The target is protein kinase C from Chromadorea, possibly a single domain of it: MSQLFNGHLKIRLIEAVDIRPTEWSKRFNNNNGAENILLDSYVNIDCDDEYHIGQSSTKPKTNHPIWNEEFQYEVHEGKIMGFSVFHDCALPPDDFVANCRLYFSDLNISTPQDVWIDLEPHGRLHVVIEIKGDLVLEG

The starting binder is a nanobody, numbered sequentially along its chain: EVQLVESGGGLVQTGDSLRLSCAASGSISGIKLMAWFRQAPGKQRELVARVASDGSTDYADFAKVRFTISRDTAKQTVYLQMSSLRPEDTAVYYCAVLKGFREYWGQGTQVTVSS

The predicted pose of the binder on its target:
Amino acid sequence: MSQLFNGHLKIRLIEAVDIRPTEWSKRFNNNNGAENILLDSYVNIDCDDEYHIGQSSTKPKTNHPIWNEEFQYEVHEGKIMGFSVFHDCALPPDDFVANCRLYFSDLNISTPQDVWIDLEPHGRLHVVIEIKGDLVLEG
Amino acid sequence: EVQLVESGGGLVQTGDSLRLSCAASGSISGIKLMAWFRQAPGKQRELVARVASDGSTDYADFAKVRFTISRDTAKQTVYLQMSSLRPEDTAVYYCAVLKGFREYWGQGTQVTVSS
């Protein structure tokens, strides 16, 4: 049994720490990979893997990007909010770096929540999330 | 959820060609990136090629000349055309998909290239 959220979502995307290249990057393998590769990172934010909420600016040449960017979105029957970190490549496609997810049902209604979320496979993401609306049971 | 099924692997000889297929099913809208990886015995898994939703592609250096990745968006199927195969291409080949904030992986298909 799952809960779905209807209402207004505010996200402040603050920062990430300890991010690094993954096997999705050609530079991940030991062949001539830079040991201290710095990322030009941005974050995509999606609802339920399908609905785009927003995309941050790229913060160049740092594994501690600080965005401090805000996003707002009207959620209709949303279950999961997801964050995907990418390295902004000079030529596409971009490199996947890390992701995490947060269930709307795990959040308090109408109270901003300052949280650190573990990124897979490495790092942590710092966000402030506020939802105003209702959680209802699916089905 | 996305389910991935690889096919097309097998035993071939040096110099042969082989086409791998990976069919995605389930909740397949919004797939951003599809890729082939491979893992040879005793080695770390490595990227072979990737294709984004806008059609852009990228290849590992060893694959640039001999392999081609392509995508059929109507079927959400990704292919890896391999030519001029060599014994060092022997590996389990994995299909992977990035959709939204999740990675999905197939179970792999074995490619064995004999001398």
């Amino acid at each position: 049994m799952s809960q779905l959220f209807n209402g207004h979502l505010k996200i402040r995307l603050i920062e990430a720490v300890d991010i690094r290249p993954t096997e999705w990057s050609k530079r991940f393998n030991n062949n001539n990979g830079a040991e201290n590769i710095l990322l030009d990172s941005y974050v995509n934010i999606d609802c339920d893997d399908e609905y785009h909420i927003g995309q941050s600016s790229t913060k160049p040449k740092t594994n501690h990007p600080i965005w401090n960017e805000e996003f707002q979105y009207e959620v209709h029957e949303g279950k999961i909010m997801g964050f995907s970190v990418f390295h902004d490549c000079a030529l596409p496609p971009d490199d996947f770096v890390a992701n995490c997810r947060l269930y709307f049902s795990d959040l308090n209604i109408s109270t901003p929540q300052d949280v650190w979320i573990d990124l897979e496979p490495h790092g942590r993401l710092h966000v402030v999330i506020e939802i105003k609306g209702d959680l209802v049971l699916e089905g | 959820e996305v389910q991935l099924v690889e096919s097309g692997g097998g035993l071939v000889q040096t110099g042969d060609s082989l086409r791998l297929s990976c069919a995605a099913s389930g909740s397949i809208s919004g797939i951003k990136l599809m890729a082939w990886f491979r893992q040879a015995p005793g080695k770390q898994r490595e990227l072979v090629a990737r294709v984004a939703s806008d059609g852009s592609t990228d290849y590992a250096d060893f694959a640039k000349v001999r392999f081609t990745i392509s995508r059929d968006t109507a079927k959400q199927t990704v292919y890896l055309q391999m030519s001029s195969l060599r014994p060092e291409d022997t590996a389990v080949y994995y299909c992977a998909v990035l959709k939204g904030f999740r990675e999905y992986w197939g179970q792999g298909t074995q490619v064995t290239v004999s001398s």

The target's site combines strands, bearing D46, G82, F86 and F96, with loops that include E23 to K26, D49 and P93. Every structure here is computed, and every verdict on binding comes from those models rather than from measurement. Each mutant is built on the running best and compared with it.

Q: Binder G100, in CDR3, makes a backbone hydrogen bond to target S84. What does G100N do?

A: Predicted affinity is about the same. Asparagine hydrogen-bonds to target D46 and its backbone to D49 and N99, perhaps only offsetting the lost S84 bond. The starting design remains the running best.

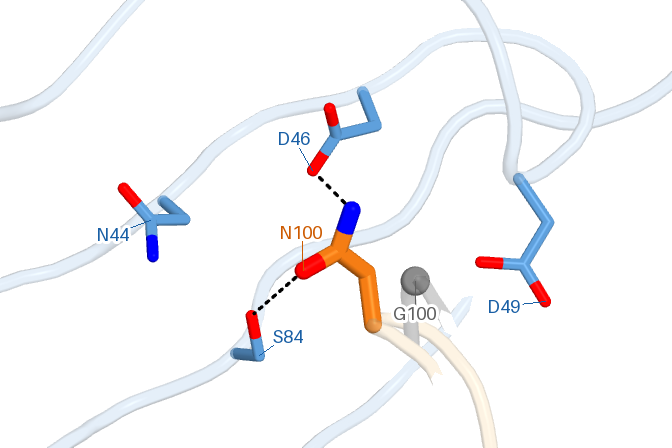
G100N near target D46, D49 and S84, with the old side chain gray, the new one orange and target residues blue. These views use one predicted model apiece and draw its polar contacts as dashes; only those that persist from model to model count as bonds in the text.

Q: Binder T57, in CDR2, grazes target P92 and P93. How does T57V fare?

A: It is predicted to be harmless but is not kept. The similarly sized valine stays just as peripheral, which probably explains the indifference.

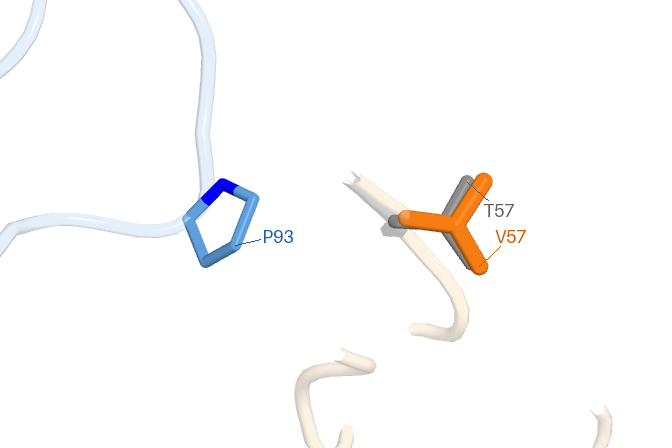
T57V beside target P93.

Q: Binder F101, in CDR3, lies against target D48, D49, I80, G82 and R101. What about F101L?

A: Predicted binding hardly moves, and phenylalanine stays. Leucine retains target D49, I80 and R101, suggesting that a nonaromatic hydrophobe can serve here.

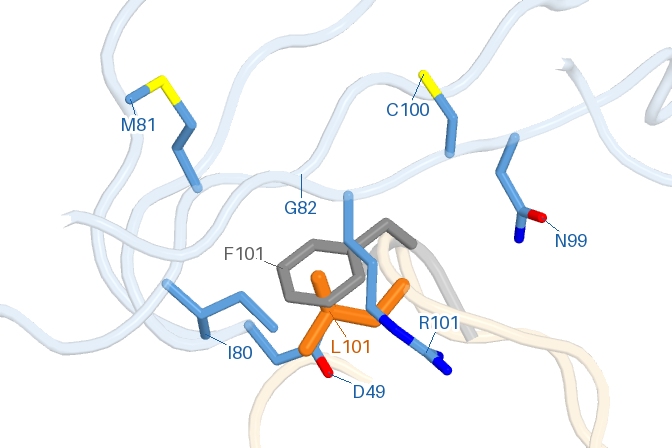
F101L among target D49, I80, G82 and R101.

Q: What if binder G100, with its backbone bond to target S84, undergoes G100S?

A: Predicted affinity is higher, and this becomes the running best. Serine hydrogen-bonds to target D46 and its backbone to D49 and N99, while binder K99 gains a salt bridge with D49. Asparagine made similar bonds without benefit, so serine's smaller size may matter.

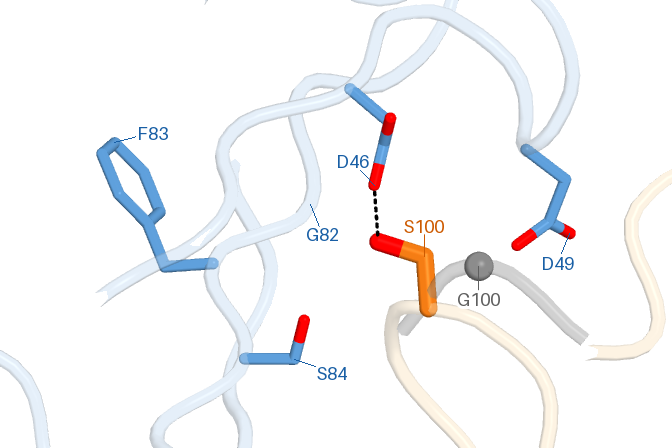
G100S near target D46, D49 and G82.

Q: Binder G30, in CDR1, brushes target D49. Binder E103, in CDR3, touches target W24 and F96, hydrogen-bonding to W24 and sitting near the like-charged E23. How does G30T+E103H do?

A: The pair is predicted to impair binding and is dropped. Threonine reaches target E50 and bonds to D49's backbone. Histidine removes the like-charge pairing but loses the W24 hydrogen bond. Either substitution could be responsible.

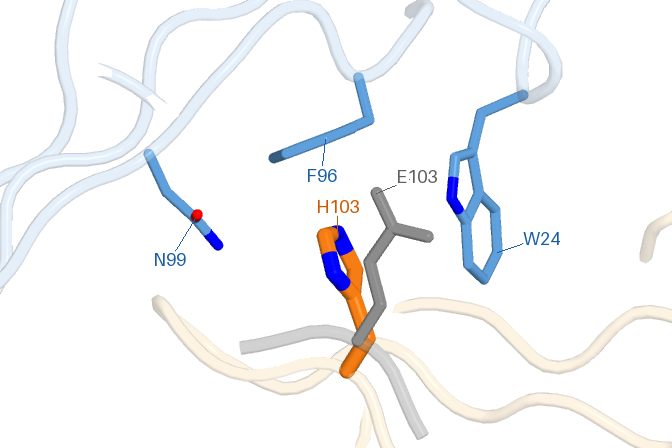
E103H beside target W24 and F96.

Q: Binder L98, in CDR3, rests on target W24, F86 and F96. What follows from L98A?

A: The mutant is less likely to bind, by the model, so leucine stays. Alanine still touches target W24 and F96 but not F86, and probably fills this aromatic patch too sparsely.

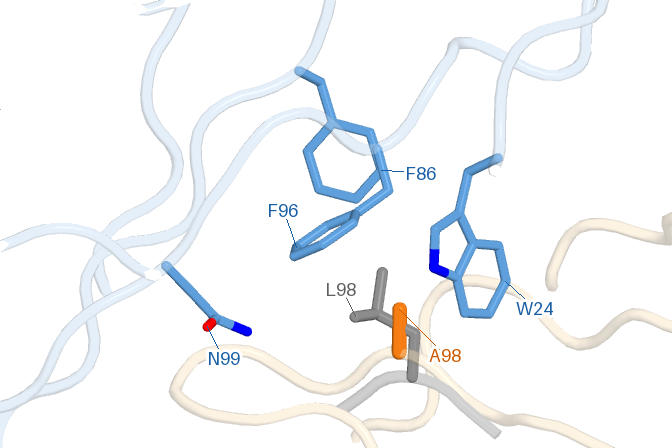
L98A among target W24, F86 and F96.

Q: Binder L98 meets that aromatic patch, and binder F101 covers target D49, I80, G82 and R101. What does L98D+F101V do?

A: Predicted affinity is far lower, and the pair is rejected. The model cannot place the binder reliably, leaving new contacts unknown. Burying a charge among aromatic rings is plausibly costly, though valine may contribute.

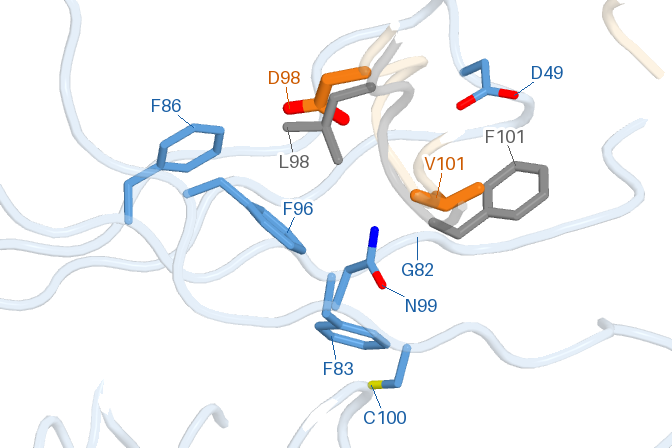
L98D+F101V laid onto the earlier design's pose, near target D49, G82, F86 and F96.

Q: In CDR2, binder R50 forms a salt bridge with target D95 and bonds to the backbone of W24, P93 and D94. Binder D58 pairs with target K26 and touches P93. What about R50L+D58P?

A: This is predicted to be very harmful and is discarded. Leucine scarcely reaches the target, and proline keeps only P93. Losing both salt bridges and the backbone bonds is the likely cause, with each substitution's share unknown.

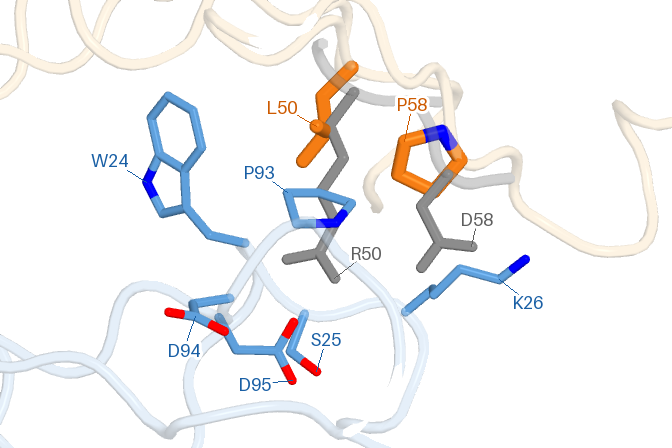
R50L+D58P near target W24, K26, P93 and D95.

Q: Binder L33, in CDR1, leans on target W24. What happens with L33W?

A: Predicted affinity falls sharply, so leucine remains. Tryptophan keeps target W24 and adds P93, while binder L47 loses target K26. These contacts do not explain so large a drop, though crowding is possible.

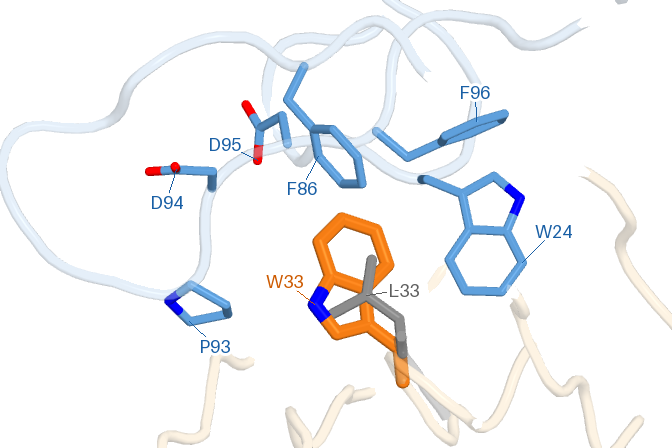
L33W near target W24, P93 and F96.

Q: Binder L98 touches target W24, F86 and F96, and its neighbor K99 forms a salt bridge with target D49. How does L98I+K99L fare?

A: It is predicted to improve binding and becomes the running best. Isoleucine keeps target W24 and F96. Leucine rests on target D49 and makes a backbone bond to N99, while binder S100 gains a bond to target G82's backbone. The loop may sit better, but neither substitution can be credited alone.

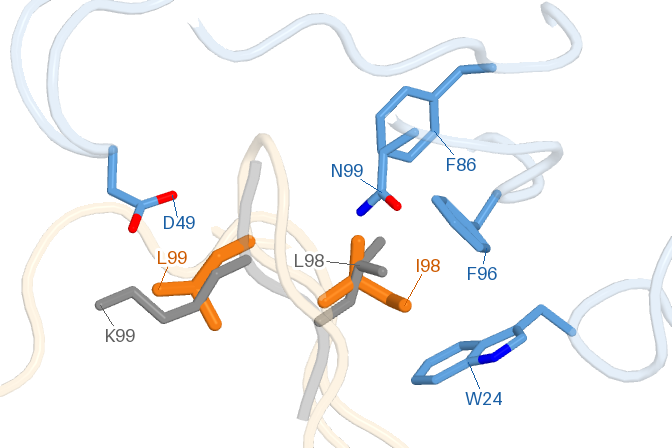
L98I+K99L near target W24, D49, F96 and N99.

Q: Binder K32, in CDR1, forms a salt bridge with target D46 and touches S84 and F86. What does K32Y change?

A: Predicted affinity is essentially unchanged, and lysine is retained. Tyrosine hydrogen-bonds to target D46 and contacts N44 and F86, apparently compensating for the salt bridge.

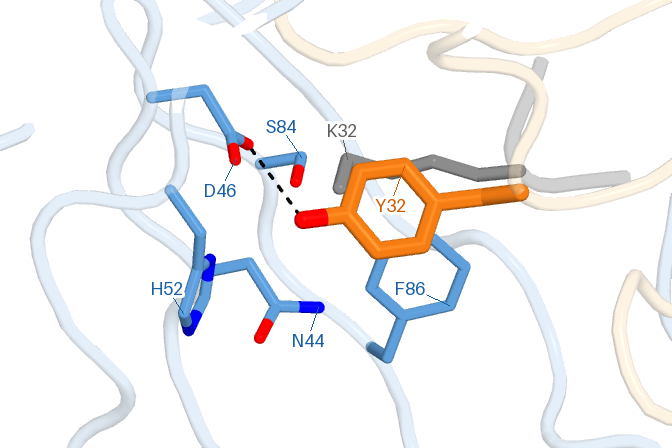
K32Y among target N44, D46, S84 and F86.

Q: Binder S100 hydrogen-bonds to target D46, D49 and G82. What about S100Y?

A: The mutant is much less likely to bind, by the model, and is set aside. Tyrosine touches target D46 and makes a backbone bond to S84, but all of serine's bonds vanish. The ring is probably too bulky for that arrangement.

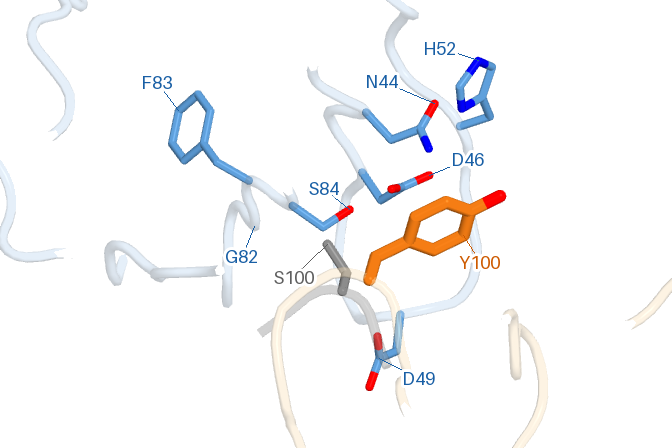
S100Y near target D46, D49, G82 and S84.

Q: Binder D58 touches target P93 and forms a salt bridge with K26. How does D58Y do?

A: It is predicted to impair binding severely, so aspartate stays. Tyrosine touches both residues but cannot balance target K26's charge, which now lies near binder R50. The negative charge therefore appears important.

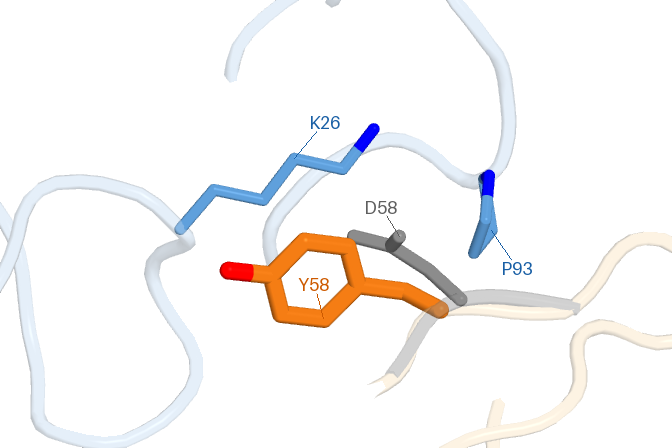
D58Y beside target K26 and P93.

Q: In CDR3, binder A96 contacts target W24, while binder R102 skims target D49, I80, N99 and R101. What does A96L+R102S do?

A: Predicted affinity is much lower, and neither is kept. Serine bonds to target D49 and leucine still meets W24, but binder R50 loses its bonds to the target's W24 and P93 backbone. Leucine may displace W24, though the pair leaves that uncertain.

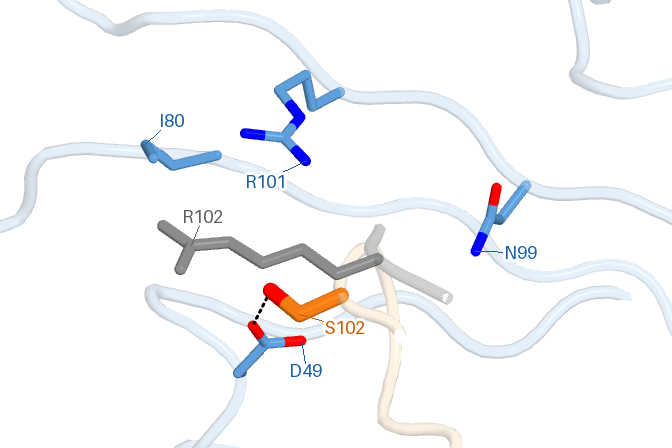
R102S near target D49, I80, N99 and R101.

Q: In CDR1, binder K32 pairs with target D46, and binder A35 sits against target W24. What comes of K32Q+A35W?

A: The pair is predicted to be very harmful and is dropped. No dependable pose emerges. Since position 32 tolerated uncharged tyrosine, tryptophan crowding target W24 is the likelier, unproven, cause.

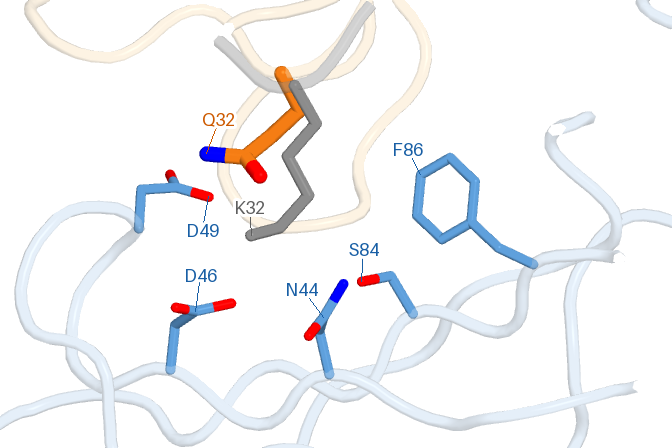
K32Q laid onto the earlier design's pose, near target D46, S84 and F86.

Q: Binder F101 lies on target D48, D49, I80, G82 and R101. What about F101I?

A: Predicted binding holds level, leaving the running best unchanged. Like leucine, isoleucine keeps target D49, I80 and R101, again suggesting the ring is dispensable.

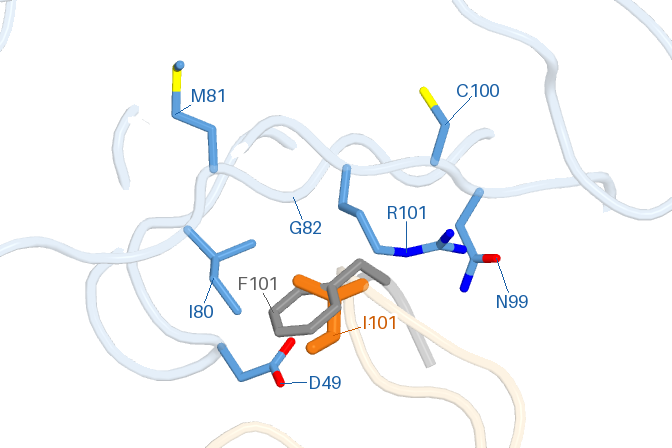
F101I among target D49, I80, G82 and R101.

Q: Binder L99 rests on target D49 and bonds to N99, while binder S100 bonds to target D46, D49 and G82. How does L99Y+S100Y fare?

A: Predicted affinity is lower, and the mutant is rejected. Both tyrosines touch target D49, and binder Y100 bonds to target E50's backbone, but the earlier bonds disappear, as does binder K32's salt bridge. Bulk at position 100 is again the suspect.

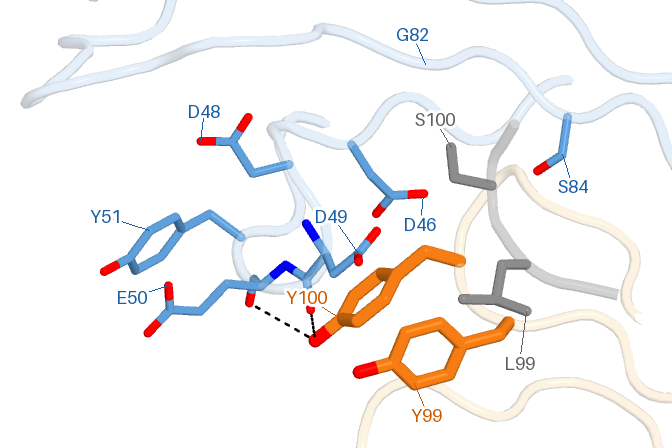
L99Y+S100Y near target D46, D49 and E50.

Q: Binder I98 contacts target W24 and F96. What does I98A do?

A: It is predicted to impair binding greatly and is not adopted. Alanine touches the same rings, but binder S100 loses its bonds to target D46 and G82. A larger hydrophobe may both fill the patch and brace the loop.

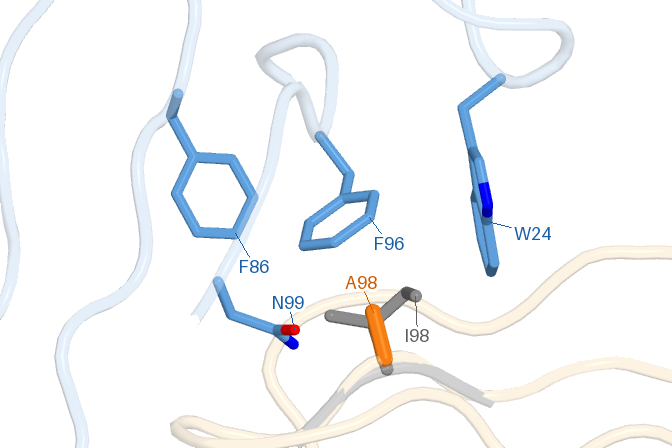
I98A among target W24, F86 and F96.

The best design overall carries L98I+K99L+G100S, and its predicted affinity is far higher than the start's: EVQLVESGGGLVQTGDSLRLSCAASGSISGIKLMAWFRQAPGKQRELVARVASDGSTDYADFAKVRFTISRDTAKQTVYLQMSSLRPEDTAVYYCAVILSFREYWGQGTQVTVSS

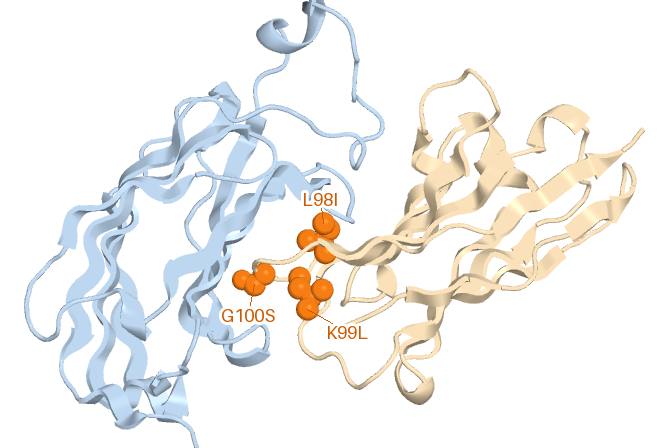
The final complex, target pale blue and binder pale orange, with side chains that differ from the start as orange spheres.

Against this target, the predictions favor a substantial aliphatic side chain at binder position 98, on target W24 and F96, and a small serine at 100, bonding to target D46, D49 and G82. Leucine at 99 is favored in combination with I98. Position 101 accepts phenylalanine, leucine or isoleucine over target I80, and position 32 accepts lysine or tyrosine facing target D46. In CDR2, the models favor aspartate at 58 opposite target K26, and probably arginine at 50 opposite target D95.

They disfavor alanine at binder position 98, tyrosine at 100 or 58, and tryptophan at 33. Aspartate at 98 and larger residues at 35 and 96, beside target W24, also look risky, though these were tried only in pairs.